Client: The target is the carrier domain of nonribosomal peptide synthetase 13 from Aspergillus fumigatus.

Target sequence: PPSTPKEATIRSLYSNVLNLPIDLIGMDDTFLRLGGDSLQAIRLVAAARAAGLILQAKDILSSQSTLAEQSKRAGLIQ

Starting minibinder: MSDAEKKAAIRGVLQEMIDELAAIEREEGSPAIAGSVDDIKFWRNEIDRLGMEEIAMAFETLERRLQAIGNPRVLRVLEEKGREFYRIMNS

Predicted complex (target, then binder):
Amino acid sequence: PPSTPKEATIRSLYSNVLNLPIDLIGMDDTFLRLGGDSLQAIRLVAAARAAGLILQAKDILSSQSTLAEQSKRAGLIQ
Amino acid sequence: MSDAEKKAAIRGVLQEMIDELAAIEREEGSPAIAGSVDDIKFWRNEIDRLGMEEIAMAFETLERRLQAIGNPRVLRVLEEKGREFYRIMNS
């Protein structure tokens, strides 16, 4: 279901941080709806930076911000 | 205290927690304690990029996780460093 490389990368990061099968993670899911908590969000932001993406913890912890929306807001390190 | 000053002080509290919890883990070999130490290290490294609300939420989550371990030595670290954390947050 990812439409862009950013979406695919974030989906993989969600899977690793939340310890969820990647198939359960859709573009319309929110981090919180998938069971994420604030420490996992911080882990996600750190892992994204290592992969070259800048995510905001406040966006990850928003109950209204989907993976797709986070991808649109994500910055690139480079 | 400004937010930047609070974050610098909290980073110090987080480092003390890392050191004390890692010492307990080395003696007891607990995967749960090791996992919490790792979580705090990520948080320490990201703290300057977080808002104060996210910092407060992260500590509440850490409290629940450390309490769930049920280890008296871990609980003592939490009590002592939590008092310092909240003093800084309320300063």

Consultant: The structures and outcomes discussed here all come from computation, and none from experiment.

Client: Take R65E. The binder's R65 forms a salt bridge with target D37 and rests against target L39.

Consultant: This is computed to be strongly unfavorable, and no reliable binding pose emerges. Glutamate probably turns the attraction to D37 into repulsion. The starting design remains the template.

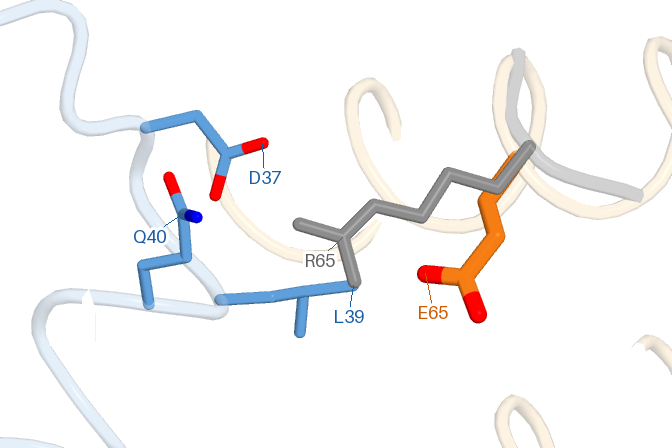
R65E overlaid on the template's pose near target D37, L39 and Q40, with the old side chain gray, the new one orange and target residues blue. In every panel, a dashed line is a polar contact in that particular model; the discussion ignores those that don't recur across predictions.

Client: What about L50F? That loop leucine touches target I42.

Consultant: The mutant is expected to be a much weaker binder, with no dependable placement on the target. Phenylalanine is also hydrophobic, so its larger, rigid ring may simply not fit.

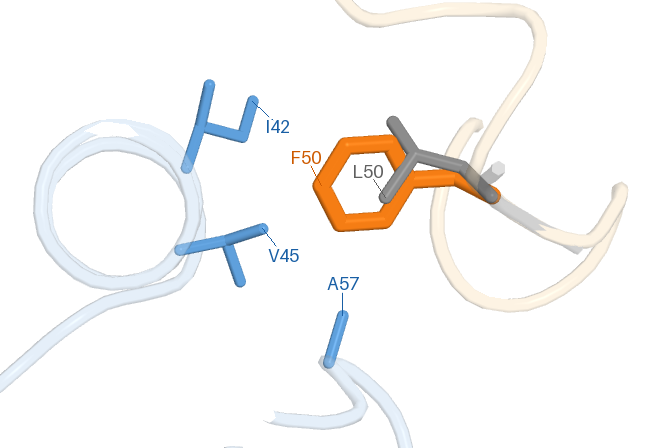
L50F with target I42, V45 and A57.

Client: And W43D? The tryptophan, on binder helix 2, lies against target L39 and I42.

Consultant: It is predicted to destabilize the complex severely, leaving the pose uncertain. A small, charged aspartate is presumably a poor cover for those hydrophobic side chains.

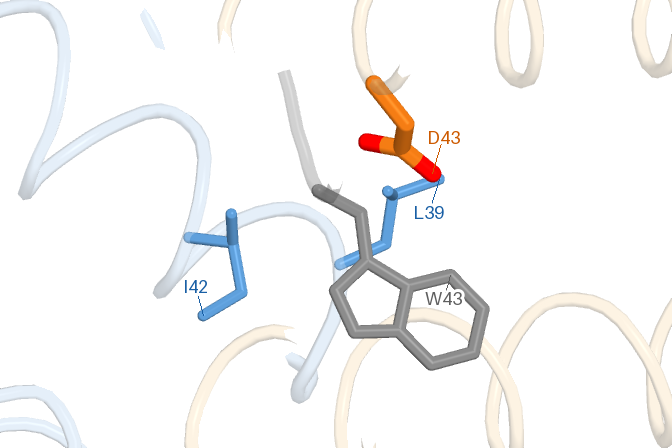
W43D beside target L39 and I42.

Client: How does D39E+E46M+M57H fare? Binder D39 pairs with target R43, and E46 with target R49 while touching target I42 and A46. M57 has a backbone hydrogen bond to target S38.

Consultant: The predicted effect is strongly negative, and the binder has no well-defined pose. Methionine cannot keep the salt bridge at position 46, but any of the mutations could be responsible.

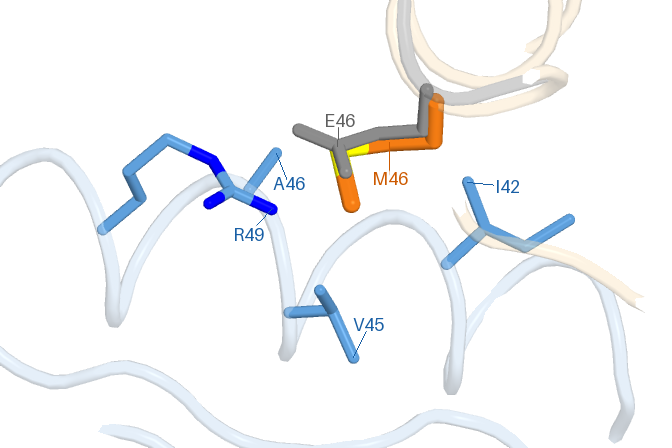
E46M overlaid on the template's pose, with target I42, V45, A46 and R49.

Client: What does F59W do? F59, on helix 3, makes no lasting contact with the target.

Consultant: It is predicted to stabilize the complex, and this mutant becomes the template. Tryptophan makes no lasting contact either, so the interface doesn't explain the gain. It might improve the binder's own packing.

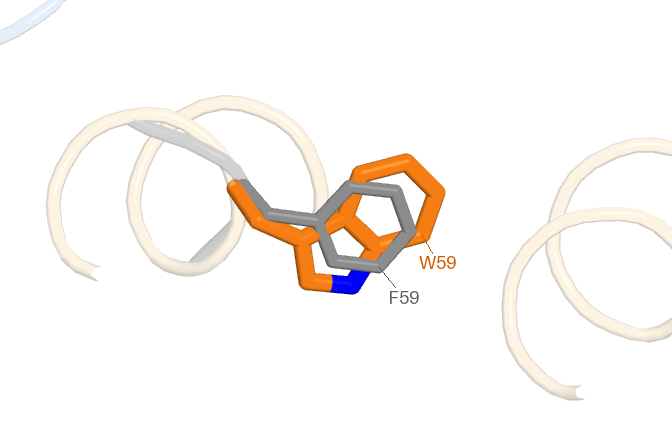
F59W, with no target residue near enough to be drawn.

Client: Consider E46D. The glutamate bridges to target R49 and lies along target I42 and A46.

Consultant: A weaker binder is expected. Aspartate keeps the salt bridge but loses the packing, which suggests that glutamate's extra carbon matters as well as its charge.

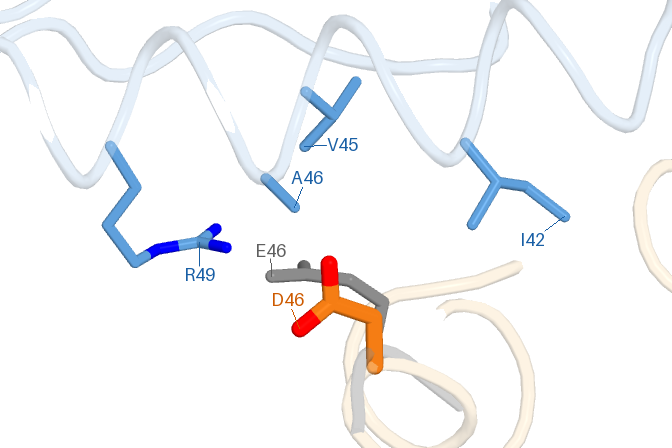
E46D with target I42, V45, A46 and R49.

Client: What about R65E now that W59 is present? R65 still meets target D37 and L39.

Consultant: Again the predicted effect is strongly negative, with no trustworthy pose. The likely repulsion from D37 applies here too.

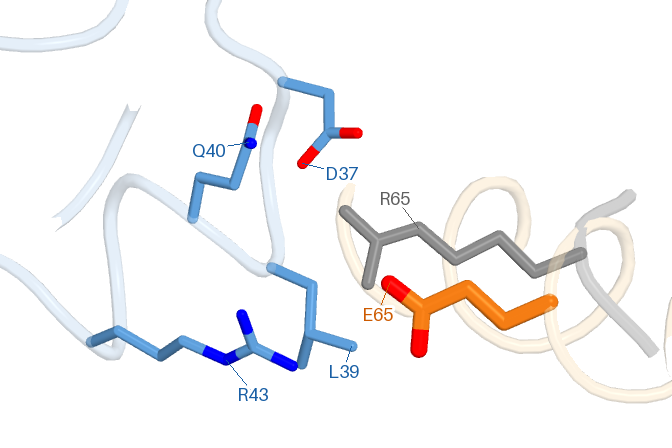
R65E near target D37, L39, Q40 and R43.

Client: And E54W? In the template, this helix 3 glutamate touches target A57 and K58.

Consultant: That is computed to be unfavorable. Tryptophan reaches target A41, I42, A57 and L61 and hydrogen bonds to the backbone of target S38. However, it leaves K58, and binder M57 loses its contact with target L61. The bulky ring may gain its contacts at a neighbor's expense.

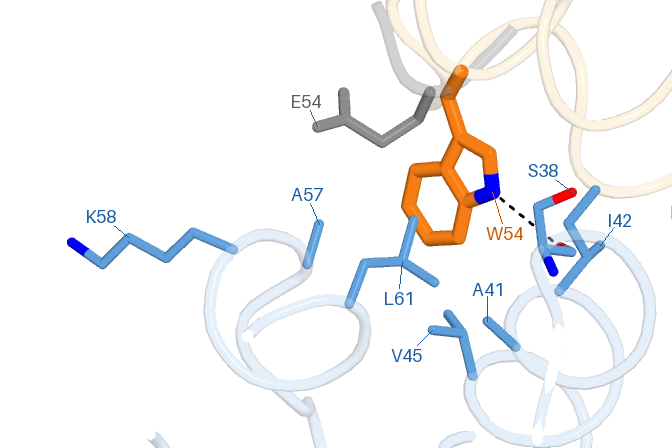
E54W among target S38, A41, I42, V45, A57, K58 and L61.

Client: How about F42I? The phenylalanine, on helix 2, sits against target R43 and A46.

Consultant: The mutant is expected to be a stronger binder and takes over as the template. Isoleucine keeps R43 and trades A46 for the target's own I42. A compact, branched side chain may nest better against that hydrophobic residue.

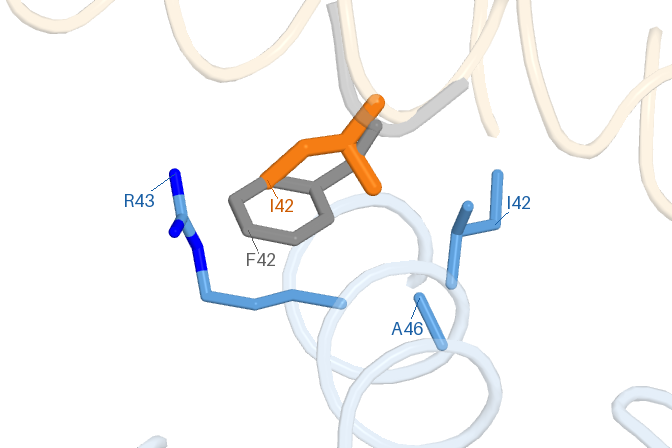
F42I with target I42, R43 and A46.

Client: What happens with L50E, where leucine rests on target I42?

Consultant: It is predicted to destabilize the complex. Glutamate still touches I42, so the cost probably comes from putting a charge against a nonpolar surface.

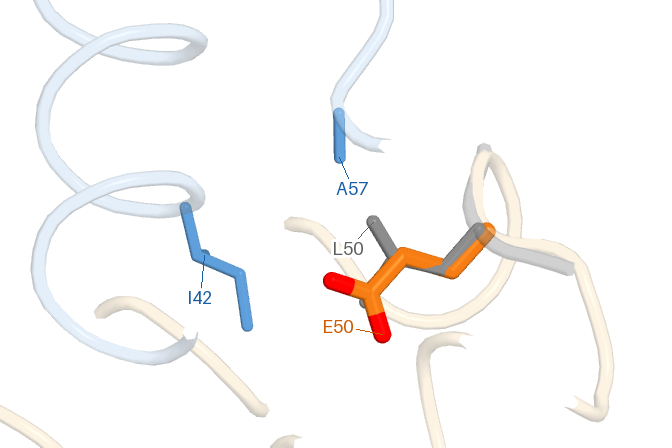
L50E near target I42 and A57.

Client: Take D39Y+E54I+R65V. Binder D39 pairs with target R43, E54 touches target A57 and K58, and R65 meets target D37 and L39.

Consultant: Together they are computed to be highly unfavorable. Y39 lies against target L39 and R43, hydrogen bonding to the latter. I54 keeps only A57, V65 just grazes L39, and binder M57 loses target L61. Giving up the salt bridges to R43 and D37 is a plausible cause, though the mutations can't be judged separately.

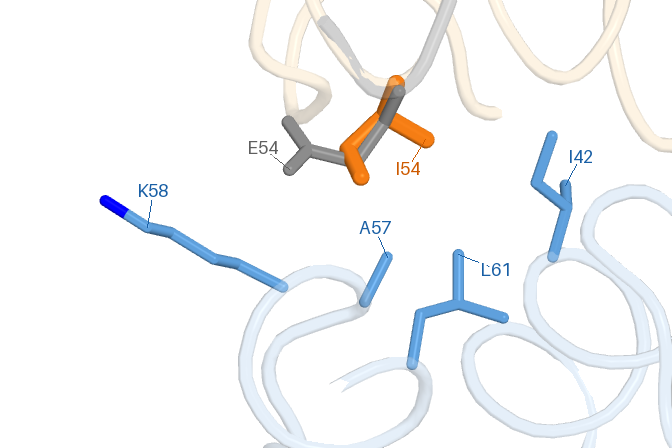
E54I with target I42, A57, K58 and L61.

Client: And R49K? The binder's R49 lies against the target's R49, despite their like charges.

Consultant: The predicted effect is negative. Lysine keeps both the contact and the like-charge pairing, so the contacts offer no explanation. Arginine's flat end group may stack better on another arginine.

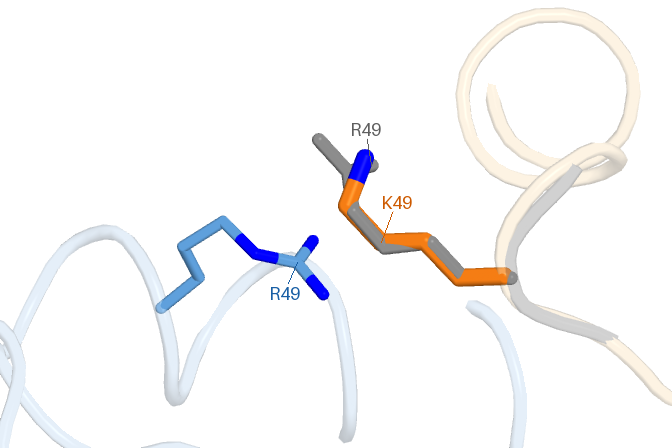
Binder R49K beside target R49.

Client: What of R65K? The arginine bridges to target D37 and leans on target L39.

Consultant: The predicted effect is about neutral, and the template keeps R65. Lysine holds the salt bridge but leaves L39, which binder D39 now touches. Alongside R65E, this suggests that positive charge is the main requirement here.

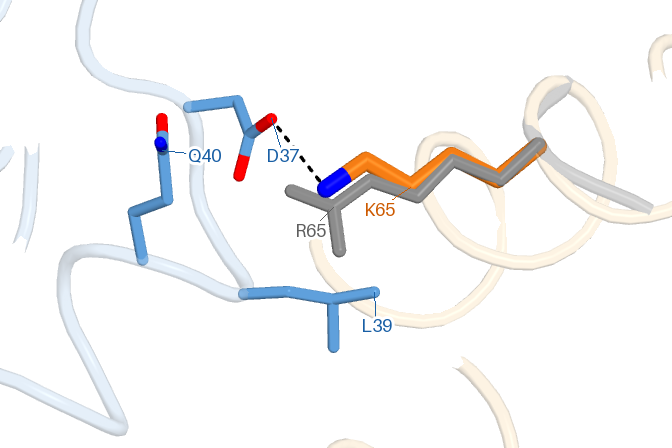
R65K with target D37, L39 and Q40.

Client: How does I42E+R49L+A58R do? Binder I42 touches target I42 and R43, binder R49 touches target R49, and A58 has a backbone hydrogen bond to target S38.

Consultant: A far weaker binder is expected, and no convincing pose is found. E42 brings charge to a hydrophobic contact, L49 removes the arginine pairing, and R58 may crowd S38. Their individual shares are unknown.

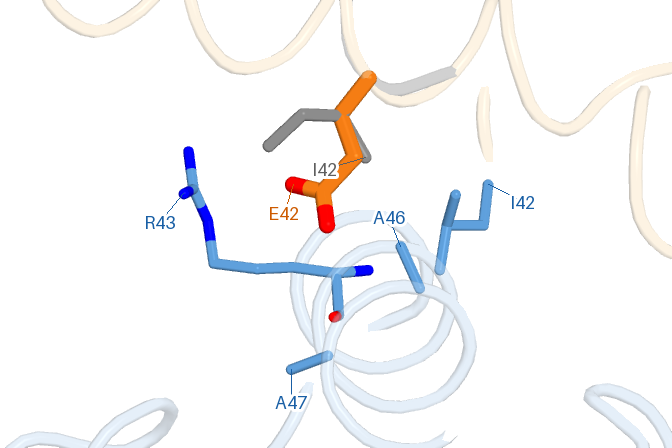
I42E overlaid on the template's pose, with target I42, R43, A46 and A47.

Client: What about S2N+W43Y+E54V? S2 has no persistent target contact, W43 covers target L39 and I42, and E54 touches target A57 and K58.

Consultant: This combination is computed to be favorable and becomes the template. N2 makes no persistent contact, and Y43 preserves the aromatic cover. V54 keeps A57 and K58 while adding target I42 and L61, and binder E53 gains a salt bridge to K58. Valine may fill this patch without crowding it, but no mutation can be credited alone.

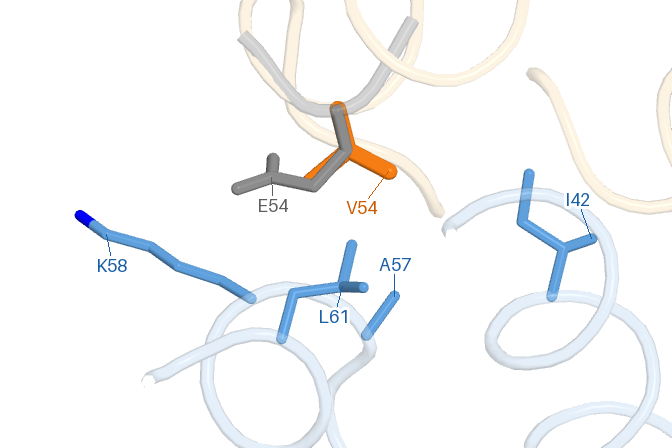
E54V with target I42, A57, K58 and L61.

Client: Consider D39T+L50K+E53K. Binder D39 pairs with target R43, L50 touches target I42, and E53 pairs with target K58.

Consultant: They are predicted to destabilize the complex greatly, and the pose becomes unreliable. Both acids are gone, K53 may repel K58, and K50 puts charge by I42. Any or all of these could contribute.

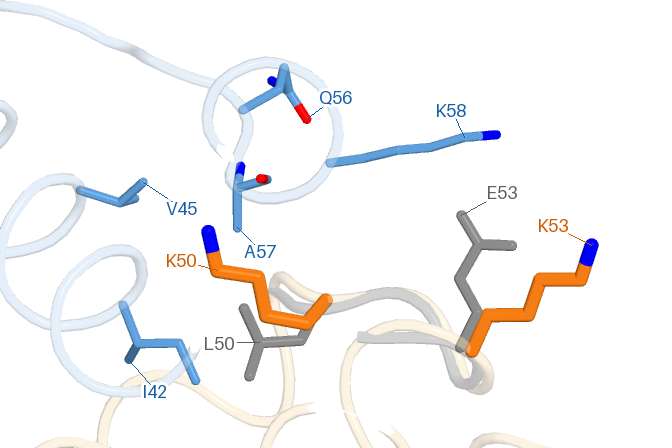
L50K and E53K overlaid on the template's pose, with target I42, V45, Q56, A57 and K58.

Client: And V54R+L62V+R65Q? V54 contacts target I42, A57, K58 and L61. L62 and R65 both touch target L39, and R65 bridges to target D37.

Consultant: The predicted effect is strongly negative. R54 keeps only L61, V62 stays on L39, and Q65 loses the salt bridge and hardly reaches L39. Binder Y43 also loses target I42, while the bridges from binder D38 to target R43 and binder E53 to target K58 disappear. The combined damage seems to spread across both helices.

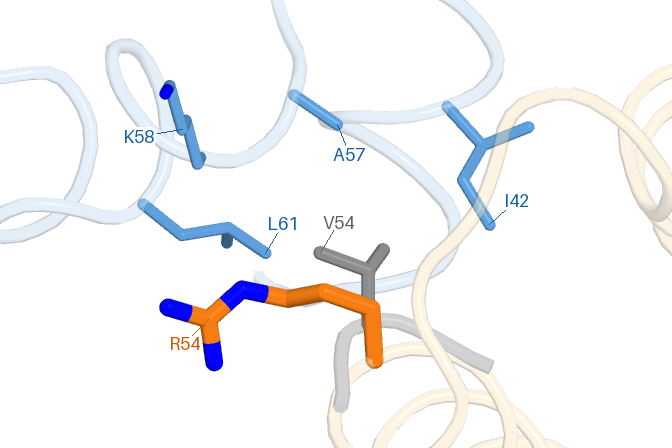
V54R with target I42, A57, K58 and L61.

Client: Which design is best overall?

Consultant: The one carrying S2N+F42I+W43Y+E54V+F59W. It is expected to be a much stronger binder than the starting design, and its interface is modelled with confidence.

Final sequence: MNDAEKKAAIRGVLQEMIDELAAIEREEGSPAIAGSVDDIKIYRNEIDRLGMEVIAMAWETLERRLQAIGNPRVLRVLEEKGREFYRIMNS

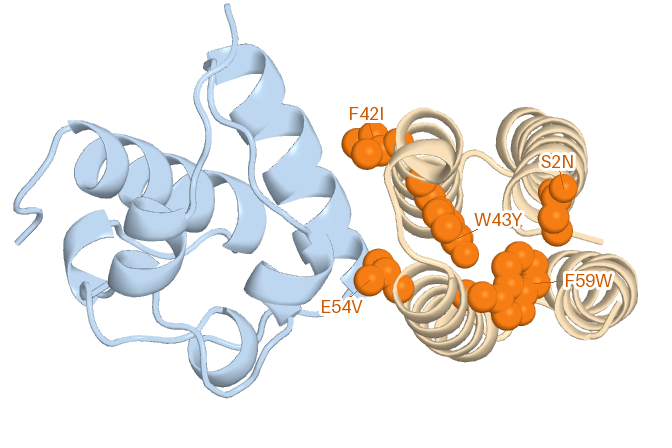
The whole final complex, with the target pale blue, the binder pale orange and side chains that differ from the start as orange spheres.

Client: So what does this target want from a binder?

Consultant: The predictions favor nonpolar cover for target L39 and I42, supplied by isoleucine at binder position 42, an aromatic at 43, and leucines at 50 and 62. Valine at 54 extends that cover to target A57 and L61, though its support comes from a combined mutant. Target S38 hydrogen bonds with binder T61 and the backbone at 57 and 58. Tryptophan is favored at 59, despite having no steady target contact.

Around this patch, they favor complementary charges: arginine or lysine at binder 65 for target D37, and glutamate at 46 for target R49. Acids at 38 and 39 meet target R43, and one at 53 meets target K58, though none of these is tested alone. At binder 49, arginine is preferred to lysine.

They disfavor acids at binder 43, 50 and 65, shortening E46, and bulky rings at 50 or 54. Side-chain fit appears to matter more than simply touching more of the target.